The target is an Rv0623-like transcription factor from Fulvimarina manganoxydans, or possibly one domain of it. Its binding site runs along one helix, through a loop and a second helix, and into the tail of the chain, mixing hydrophobic side chains with many positively charged ones.

Target sequence: MTITIDDPPLERLIEEMRRLTGQADGTAAIRWAIEREMERAKLIKRFEAKNAELKKRVAALGPTDETFDMKAFRDEAWARSRW

The starting design is a 94-residue minibinder with four helices: SLRSIARSIVTLFPRIIGYMSSGRFRPAKSLLKELLALVIGASAEIGDEEIEEEAEELAEEVDEAEDEEELAEVVEDAFDVVEKLDKQIQRRSR

Predicted complex (target, then binder):
Amino acid sequence: MTITIDDPPLERLIEEMRRLTGQADGTAAIRWAIEREMERAKLIKRFEAKNAELKKRVAALGPTDETFDMKAFRDEAWARSRW
Amino acid sequence: SLRSIARSIVTLFPRIIGYMSSGRFRPAKSLLKELLALVIGASAEIGDEEIEEEAEELAEEVDEAEDEEELAEVVEDAFDVVEKLDKQIQRRSR
């Protein structure tokens, strides 16, 4: 299958992407971008699944304690960190 | 309250994931450090030295991460350590 692009704004973006990423031609630049985006998409789906399971477990702990000063705890934890 | 701390930690993951999804490396790094600081604080409160040491090691790995792939490895490990913390919190909530 051959894809022809007749869209000047997109053609300018592809050329700029080629220069910025050091790719040999427009096709290489497009492949590089698609492969990076696919890798990122797979990673994000995996993390979203992990987070959904964790949220279920944490929700089972019961309702939030509204009297707990979460801001104070967060500030103290950050101040105690070595970074 | 450990429940409030656990819920706060869990709200940071979607934000970290969002930054990674949009390719925002530095904001994702910064939030992951904040998440790990909370884990360190919570594990210190319950007295679980193994979890505390794991979280401290991961915090160093965040600083050392140079690209999205390295950061993703730390995020994966952060999920594991938070699961360990959650299990300890649930055990103590009875």

All structures and binding effects described here are inferred by computation, and none has been observed experimentally. Each trial changes the binder and is compared with the reference, meaning the best design so far. Changes carry forward only when a variant becomes the reference.

Q: What do S4R and F13M, both in binder helix 1, do to the starting design?

A: The variant is predicted to bind more weakly. S4 hydrogen-bonds to the backbone of target D65, whereas arginine gives up that bond and lies against target T64, F68 and M70. M13 keeps target L54 and adds N51. Binder R7 also loses its bonds to the target backbone. A looser hold on the loop may be responsible, but neither change is tested alone.

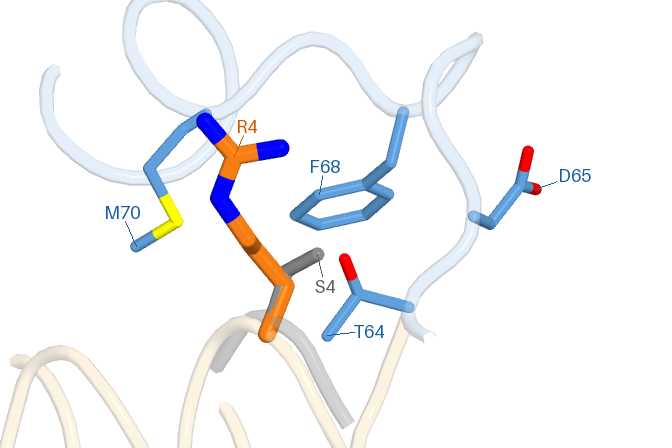
S4R beside target T64, D65, F68 and M70, with the old side chain gray, the new one orange and target residues blue. Throughout, dashed lines are the polar contacts of just the one model drawn; only those that persist from model to model count as bonds in the text.

Q: How does A37S, in helix 2, fare?

A: Predicted binding is about the same. Alanine touches target W83, while serine touches W78 instead, apparently an even trade between small side chains.

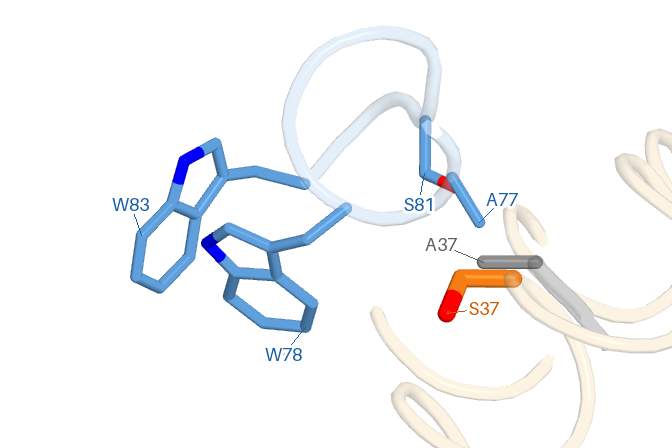
A37S with target A77, W78, S81 and W83.

Q: What follows from I5N in helix 1 together with S93T in helix 4?

A: The pair is computed to be unfavorable. I5 nestles among target F68, M70 and F73, while S93 only grazes target L61. Neither replacement holds a steady contact. Putting a polar amide at that hydrophobic cluster is the likelier cost, though the trial does not separate the changes.

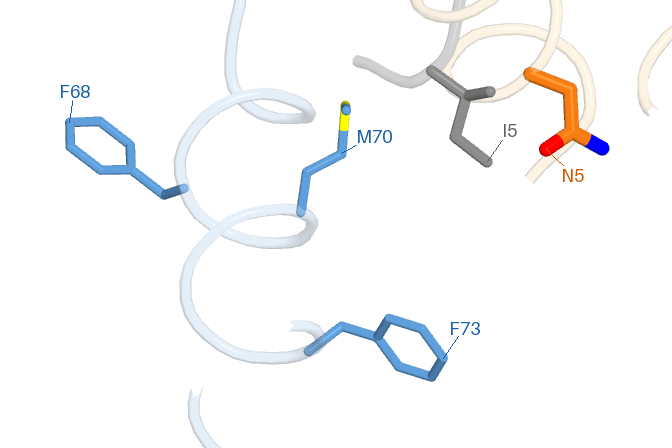
I5N with target F68, M70 and F73.

Q: What is the effect of shortening an acidic side chain in helix 4 with E76D?

A: The change is computed to be neutral. Like glutamate, aspartate forms salt bridges with target R46 and K50 and rests against F47, suggesting that either length can deliver the charge.

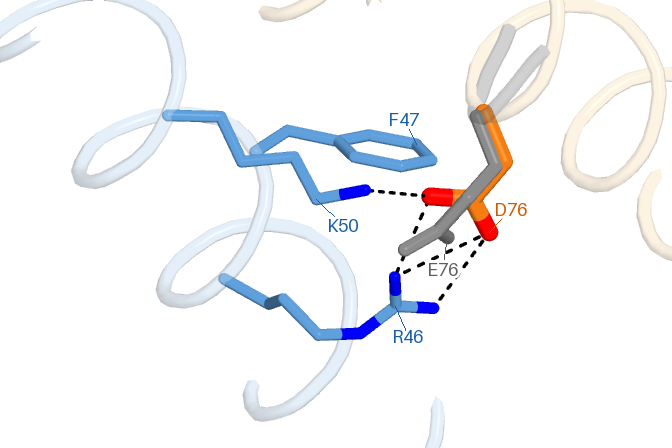
E76D near target R46, F47 and K50.

Q: How do I17L in helix 1 and A72R in helix 4 compare with the reference?

A: By the model, binding is about as likely as before. L17 keeps target F47 and E48 but lets go of I44. R72 keeps target L43, loses F47 and brings its positive charge near R40. New backbone hydrogen bonds from binder V10 and S21 may offset these drawbacks.

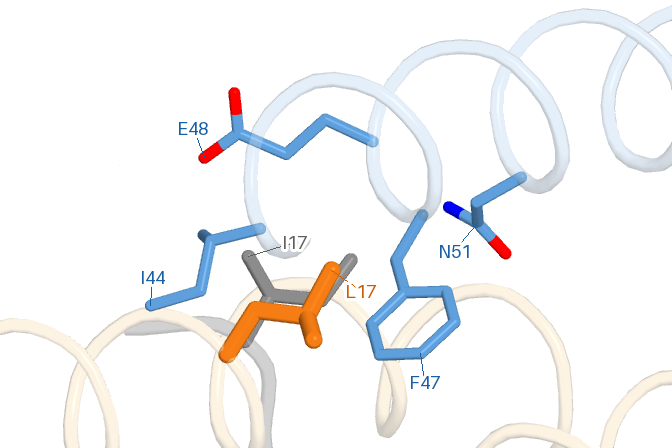
I17L among target I44, F47, E48 and N51.

Q: What happens with L38M, in helix 2?

A: Predicted binding holds steady. Leucine contacts target M70, F73 and R74, and methionine retains F73 and R74. Another hydrophobic side chain of similar size seems adequate, and the starting design remains the reference.

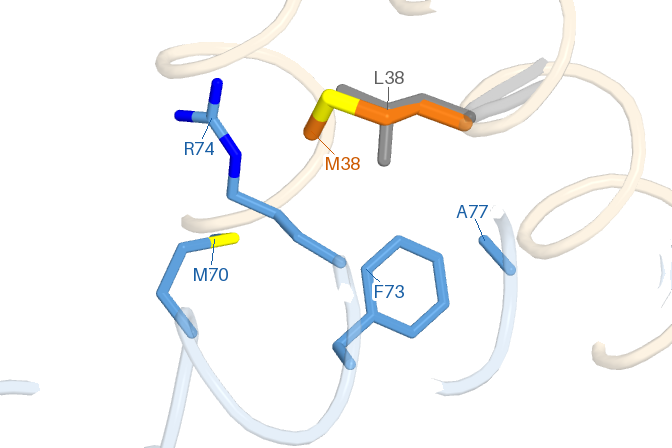
L38M with target M70, F73, R74 and A77.

Q: What does A37V do in helix 2?

A: This variant is predicted to bind more tightly and becomes the reference. Where alanine touches target W83, valine sits against A77 and W78, and binder E34 gains a hydrogen bond to that same W78. Since serine brings no gain here, valine's added nonpolar bulk plausibly fills the space better.

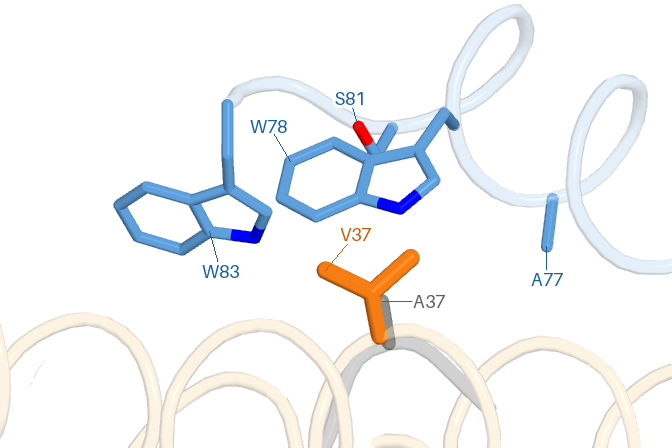
A37V with target A77, W78, S81 and W83.

Q: What comes of combining E56Q in helix 3 with F79M in helix 4?

A: Binding is predicted to be much weaker. Q56 makes hydrogen bonds to the backbone of target R80 and R82, in a region that glutamate hardly reaches. M79 keeps the ring's contacts with target F47 and K50 but loses N51, and the salt bridge from binder E76 to target K50 disappears. Losing the aromatic ring may outweigh the new bonds, although removing the charge at 56 could also matter.

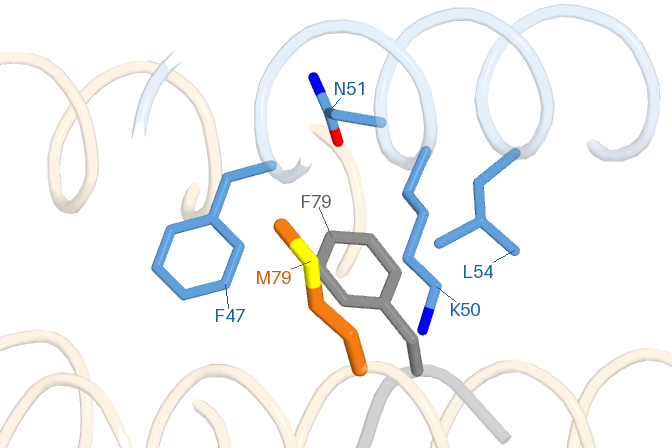
F79M beside target F47, K50, N51 and L54.

Q: How does V10T, in helix 1, affect the design?

A: There is little computed difference. Valine lies against target L54, K55 and V58. Threonine loses K55 but keeps the hydrophobic partners, probably because it has nearly the same branched shape.

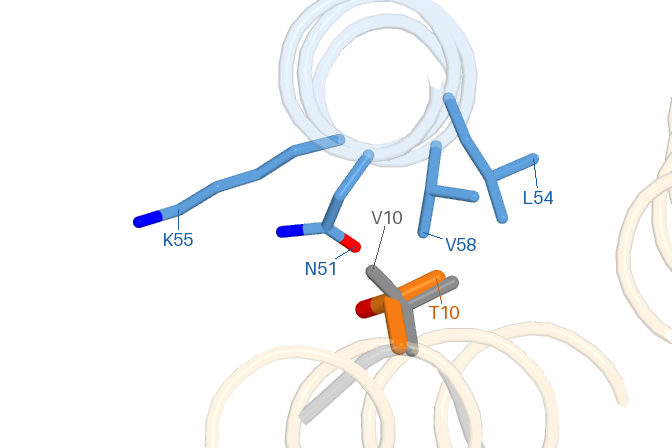
V10T with target N51, L54, K55 and V58.

Q: And R7V, a turn earlier in that helix?

A: The model rates binding about equally likely. Arginine touches target V58 and T64 and hydrogen-bonds to the backbone of A59 and G62, while valine retains only T64. The contacts do not explain why this loss costs so little, and they caution against blaming R7's lost bonds in the first trial.

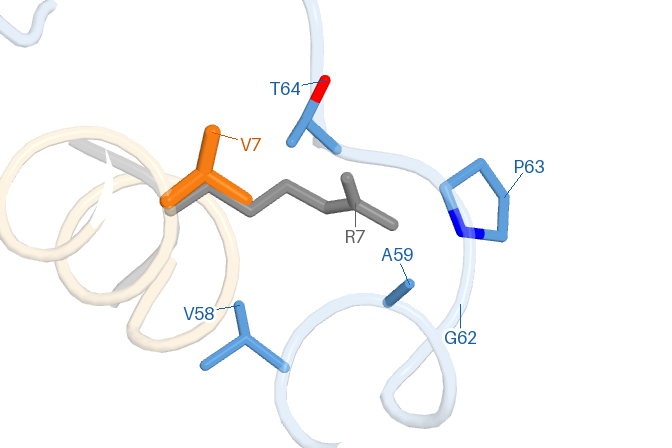
R7V near target V58, A59, G62, P63 and T64.

Q: What is the result of V37M, in helix 2?

A: The change is computed to be unfavorable. Methionine keeps target W78 and extends to S81 and W83, but abandons valine's contact with A77. Binder D63 also loses target W83. A long, flexible chain seems to fit less well than a compact one.

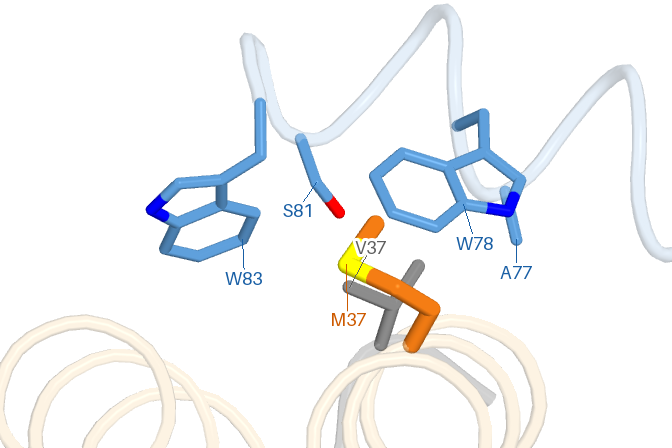
V37M with target A77, W78, S81 and W83.

Q: What do P14S in helix 1 and A72M in helix 4 do together?

A: The design is more likely to bind, by the model, and both changes join V37 in the reference. Proline merely touches target N51, whereas serine hydrogen-bonds to it, as does the backbone of binder V10. Removing proline may also relax the helix. M72 adds target R40 and I44 to alanine's L43 and F47, covering more nonpolar surface. Either change, or both, could supply the gain.

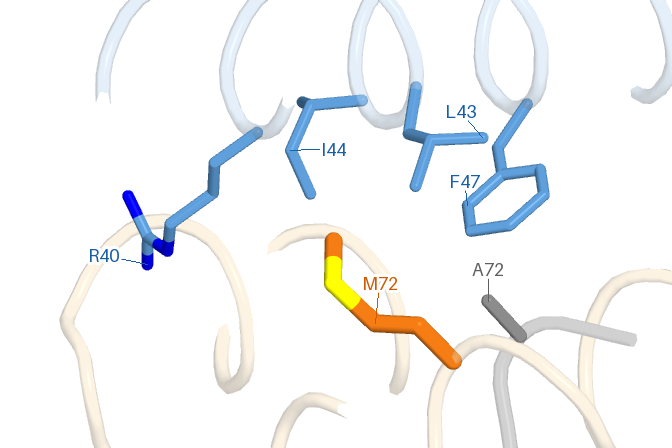
A72M among target R40, L43, I44 and F47.

Q: How does I17L, in helix 1, fare alone on this reference?

A: Predicted affinity is essentially unchanged. Both isomers contact target F47 and E48. Binder M20 and M72 lose target F47, while binder E83 gains a salt bridge to target R57, perhaps in compensation.

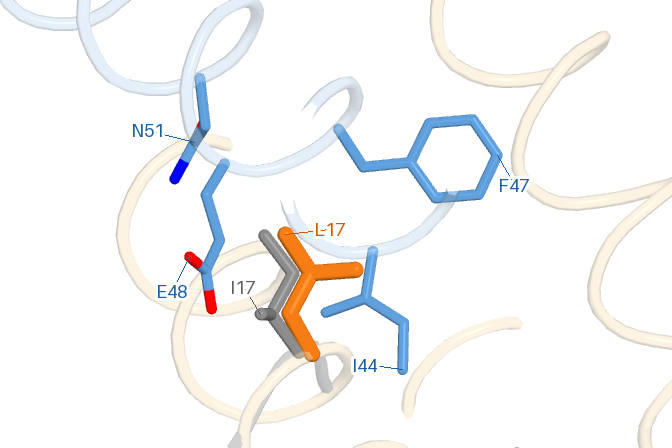
I17L with target I44, F47, E48 and N51.

Q: What happens when E76R and D86K reverse two charges on helix 4?

A: The variant is far less likely to bind, by the model. In the reference, E76 pairs with target R46 and D86 with target R57. The variant cannot be placed reliably on the target, so its contacts are unknown. Repulsion from these arginines is a reasonable inference, with each change's share unresolved.

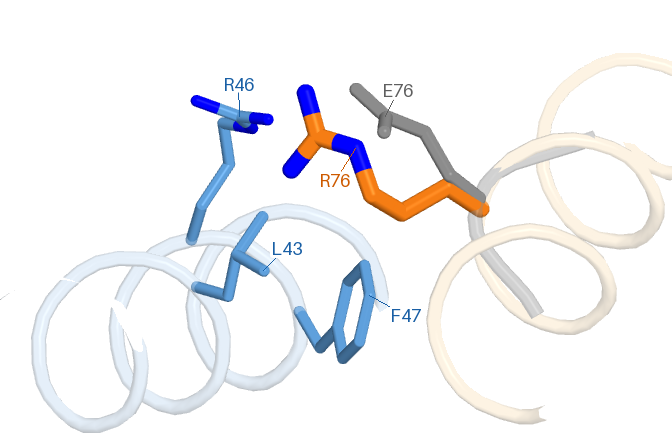
E76R, with the variant overlaid on the reference's pose, near target L43, R46 and F47.

Q: What about S21K in helix 1 with V75E in helix 4?

A: The pair is computed to be roughly neutral. Serine only brushes target R40 and I44, while lysine lies along I44 and forms a salt bridge with E48. E75 touches target F47, as valine does. A charge beside that ring may cancel the benefit of the bridge, or both effects may be small.

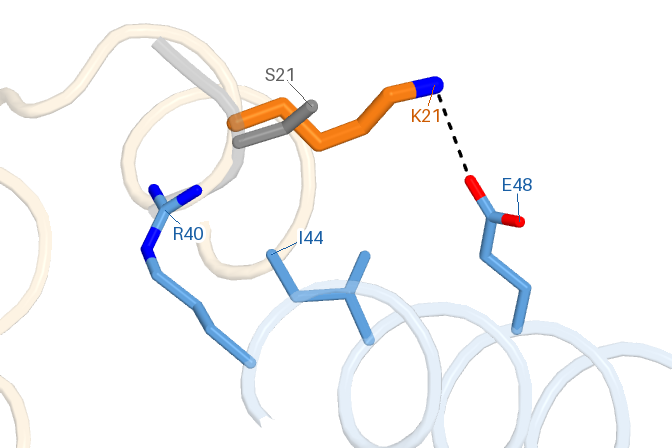
S21K near target R40, I44 and E48.

Q: How does the design respond to S4N in helix 1 and A44W in helix 2?

A: It is predicted to bind more tightly, so both changes enter the reference. S4 by now contacts only target F68, and asparagine adds T64 and a hydrogen bond to the D65 backbone. Binder W44 spreads across target A77, R80 and S81, where alanine meets only R80. Binder E56 also gains a hydrogen bond to target W83. Both the loop bond and the broad ring are plausible contributors.

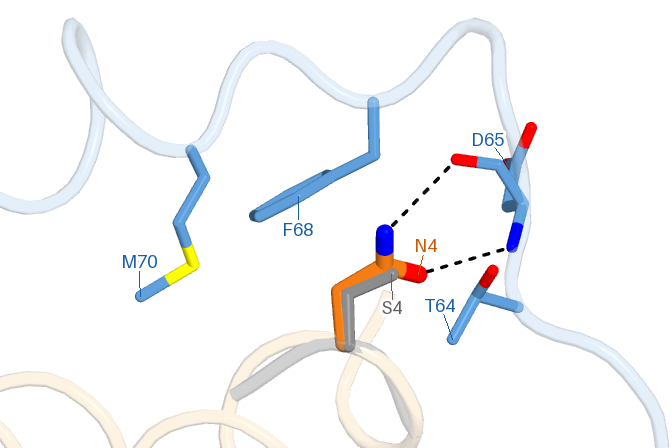
S4N with target T64, D65, F68 and M70.

Q: What do N4Y in helix 1 and G41F in helix 2 bring?

A: Weaker binding is predicted. Tyrosine reaches target M70 but forfeits the D65 bond, and binder S1 and I5 lose target F68. F41 presses on target F73 and A77, which glycine scarcely meets. The resemblance to S4R suggests that bulk at position 4 unsettles the loop contacts, though crowding by F41 is also possible.

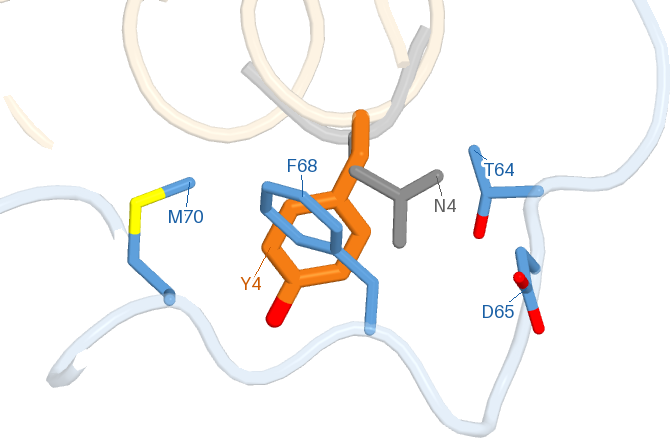
N4Y with target T64, D65, F68 and M70.

Q: How do V37G in helix 2 and S93E in helix 4 turn out?

A: Together they are computed to be unfavorable. Valine now contacts target A77, W78 and W83, while glycine just skims A77. E93 makes fuller contact with target L61 than serine does. The space left at 37 is the more obvious suspect, but that change is not isolated.

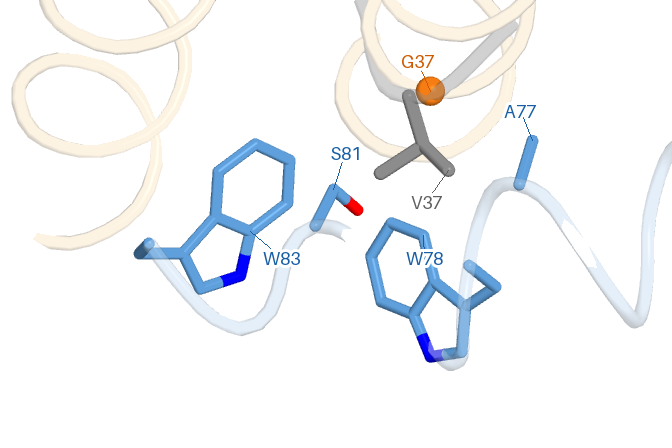
V37G with target A77, W78, S81 and W83.

Q: What does V37Q do in helix 2?

A: By the model, binding becomes less likely. Of valine's partners, glutamine keeps only target W78, and binder E56 loses its links to target R82 and W83. As with methionine, a longer side chain appears to disturb the fit around the target's tail.

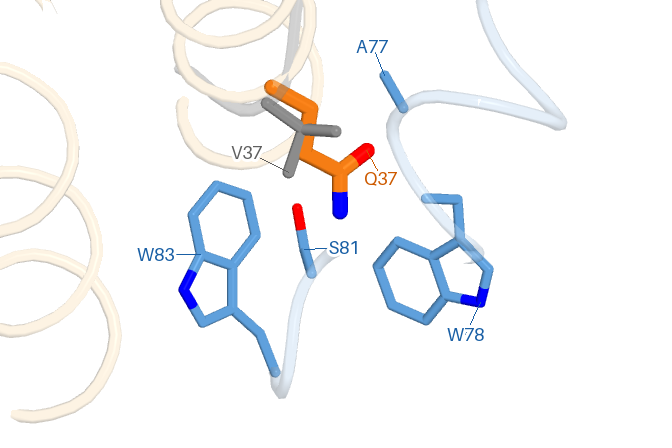
V37Q with target A77, W78, S81 and W83.

The best design overall carries S4N, P14S, A37V, A44W and A72M. It is predicted to bind far more tightly than the start, and its interface is modelled with confidence.

Final sequence: SLRNIARSIVTLFSRIIGYMSSGRFRPAKSLLKELLVLVIGASWEIGDEEIEEEAEELAEEVDEAEDEEELMEVVEDAFDVVEKLDKQIQRRSR

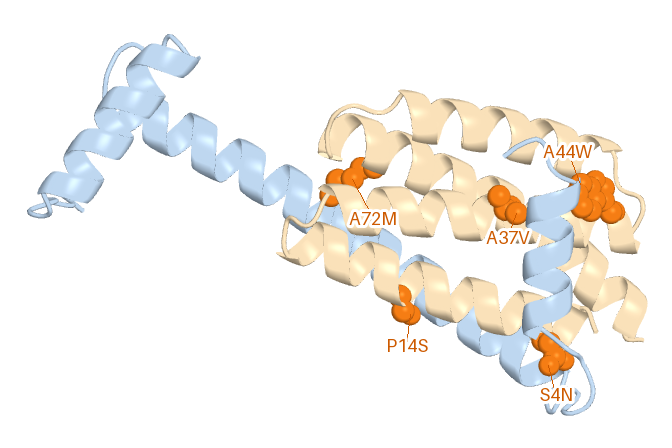
The final complex, with the target pale blue, the binder pale orange and side chains that differ from the start as orange spheres.

Along the first helix of the target's site, the predictions favor hydrophobic packing flanked by acidic residues. Binder I17, M72, V75 and F79 surround target F47, while binder E68, E76 and D86 pair with target R40, R46 and R57, respectively. Either acid serves at 76. Binder S14 offers a hydroxyl to target N51 and is favored jointly with M72.

At the target's loop and second helix, the predictions favor a small polar residue at binder position 4 that can bond to the target D65 backbone, with hydrophobic residues at binder 5 and 38 against target F73. The clearest preference is at binder 37, where compact, branched valine suits target A77 and W78 better than alanine, methionine or glutamine. Nearby, binder W44 supplies a broad aromatic surface, favored jointly with N4.

The predictions weigh most heavily against making binder 76 and 86 both positive, and against combining E56Q with F79M. Paired trials also suggest avoiding bulk at 4, a polar residue at 5 and glycine at 37. Extra hydrogen bonds or salt bridges alone do not ensure tighter predicted binding.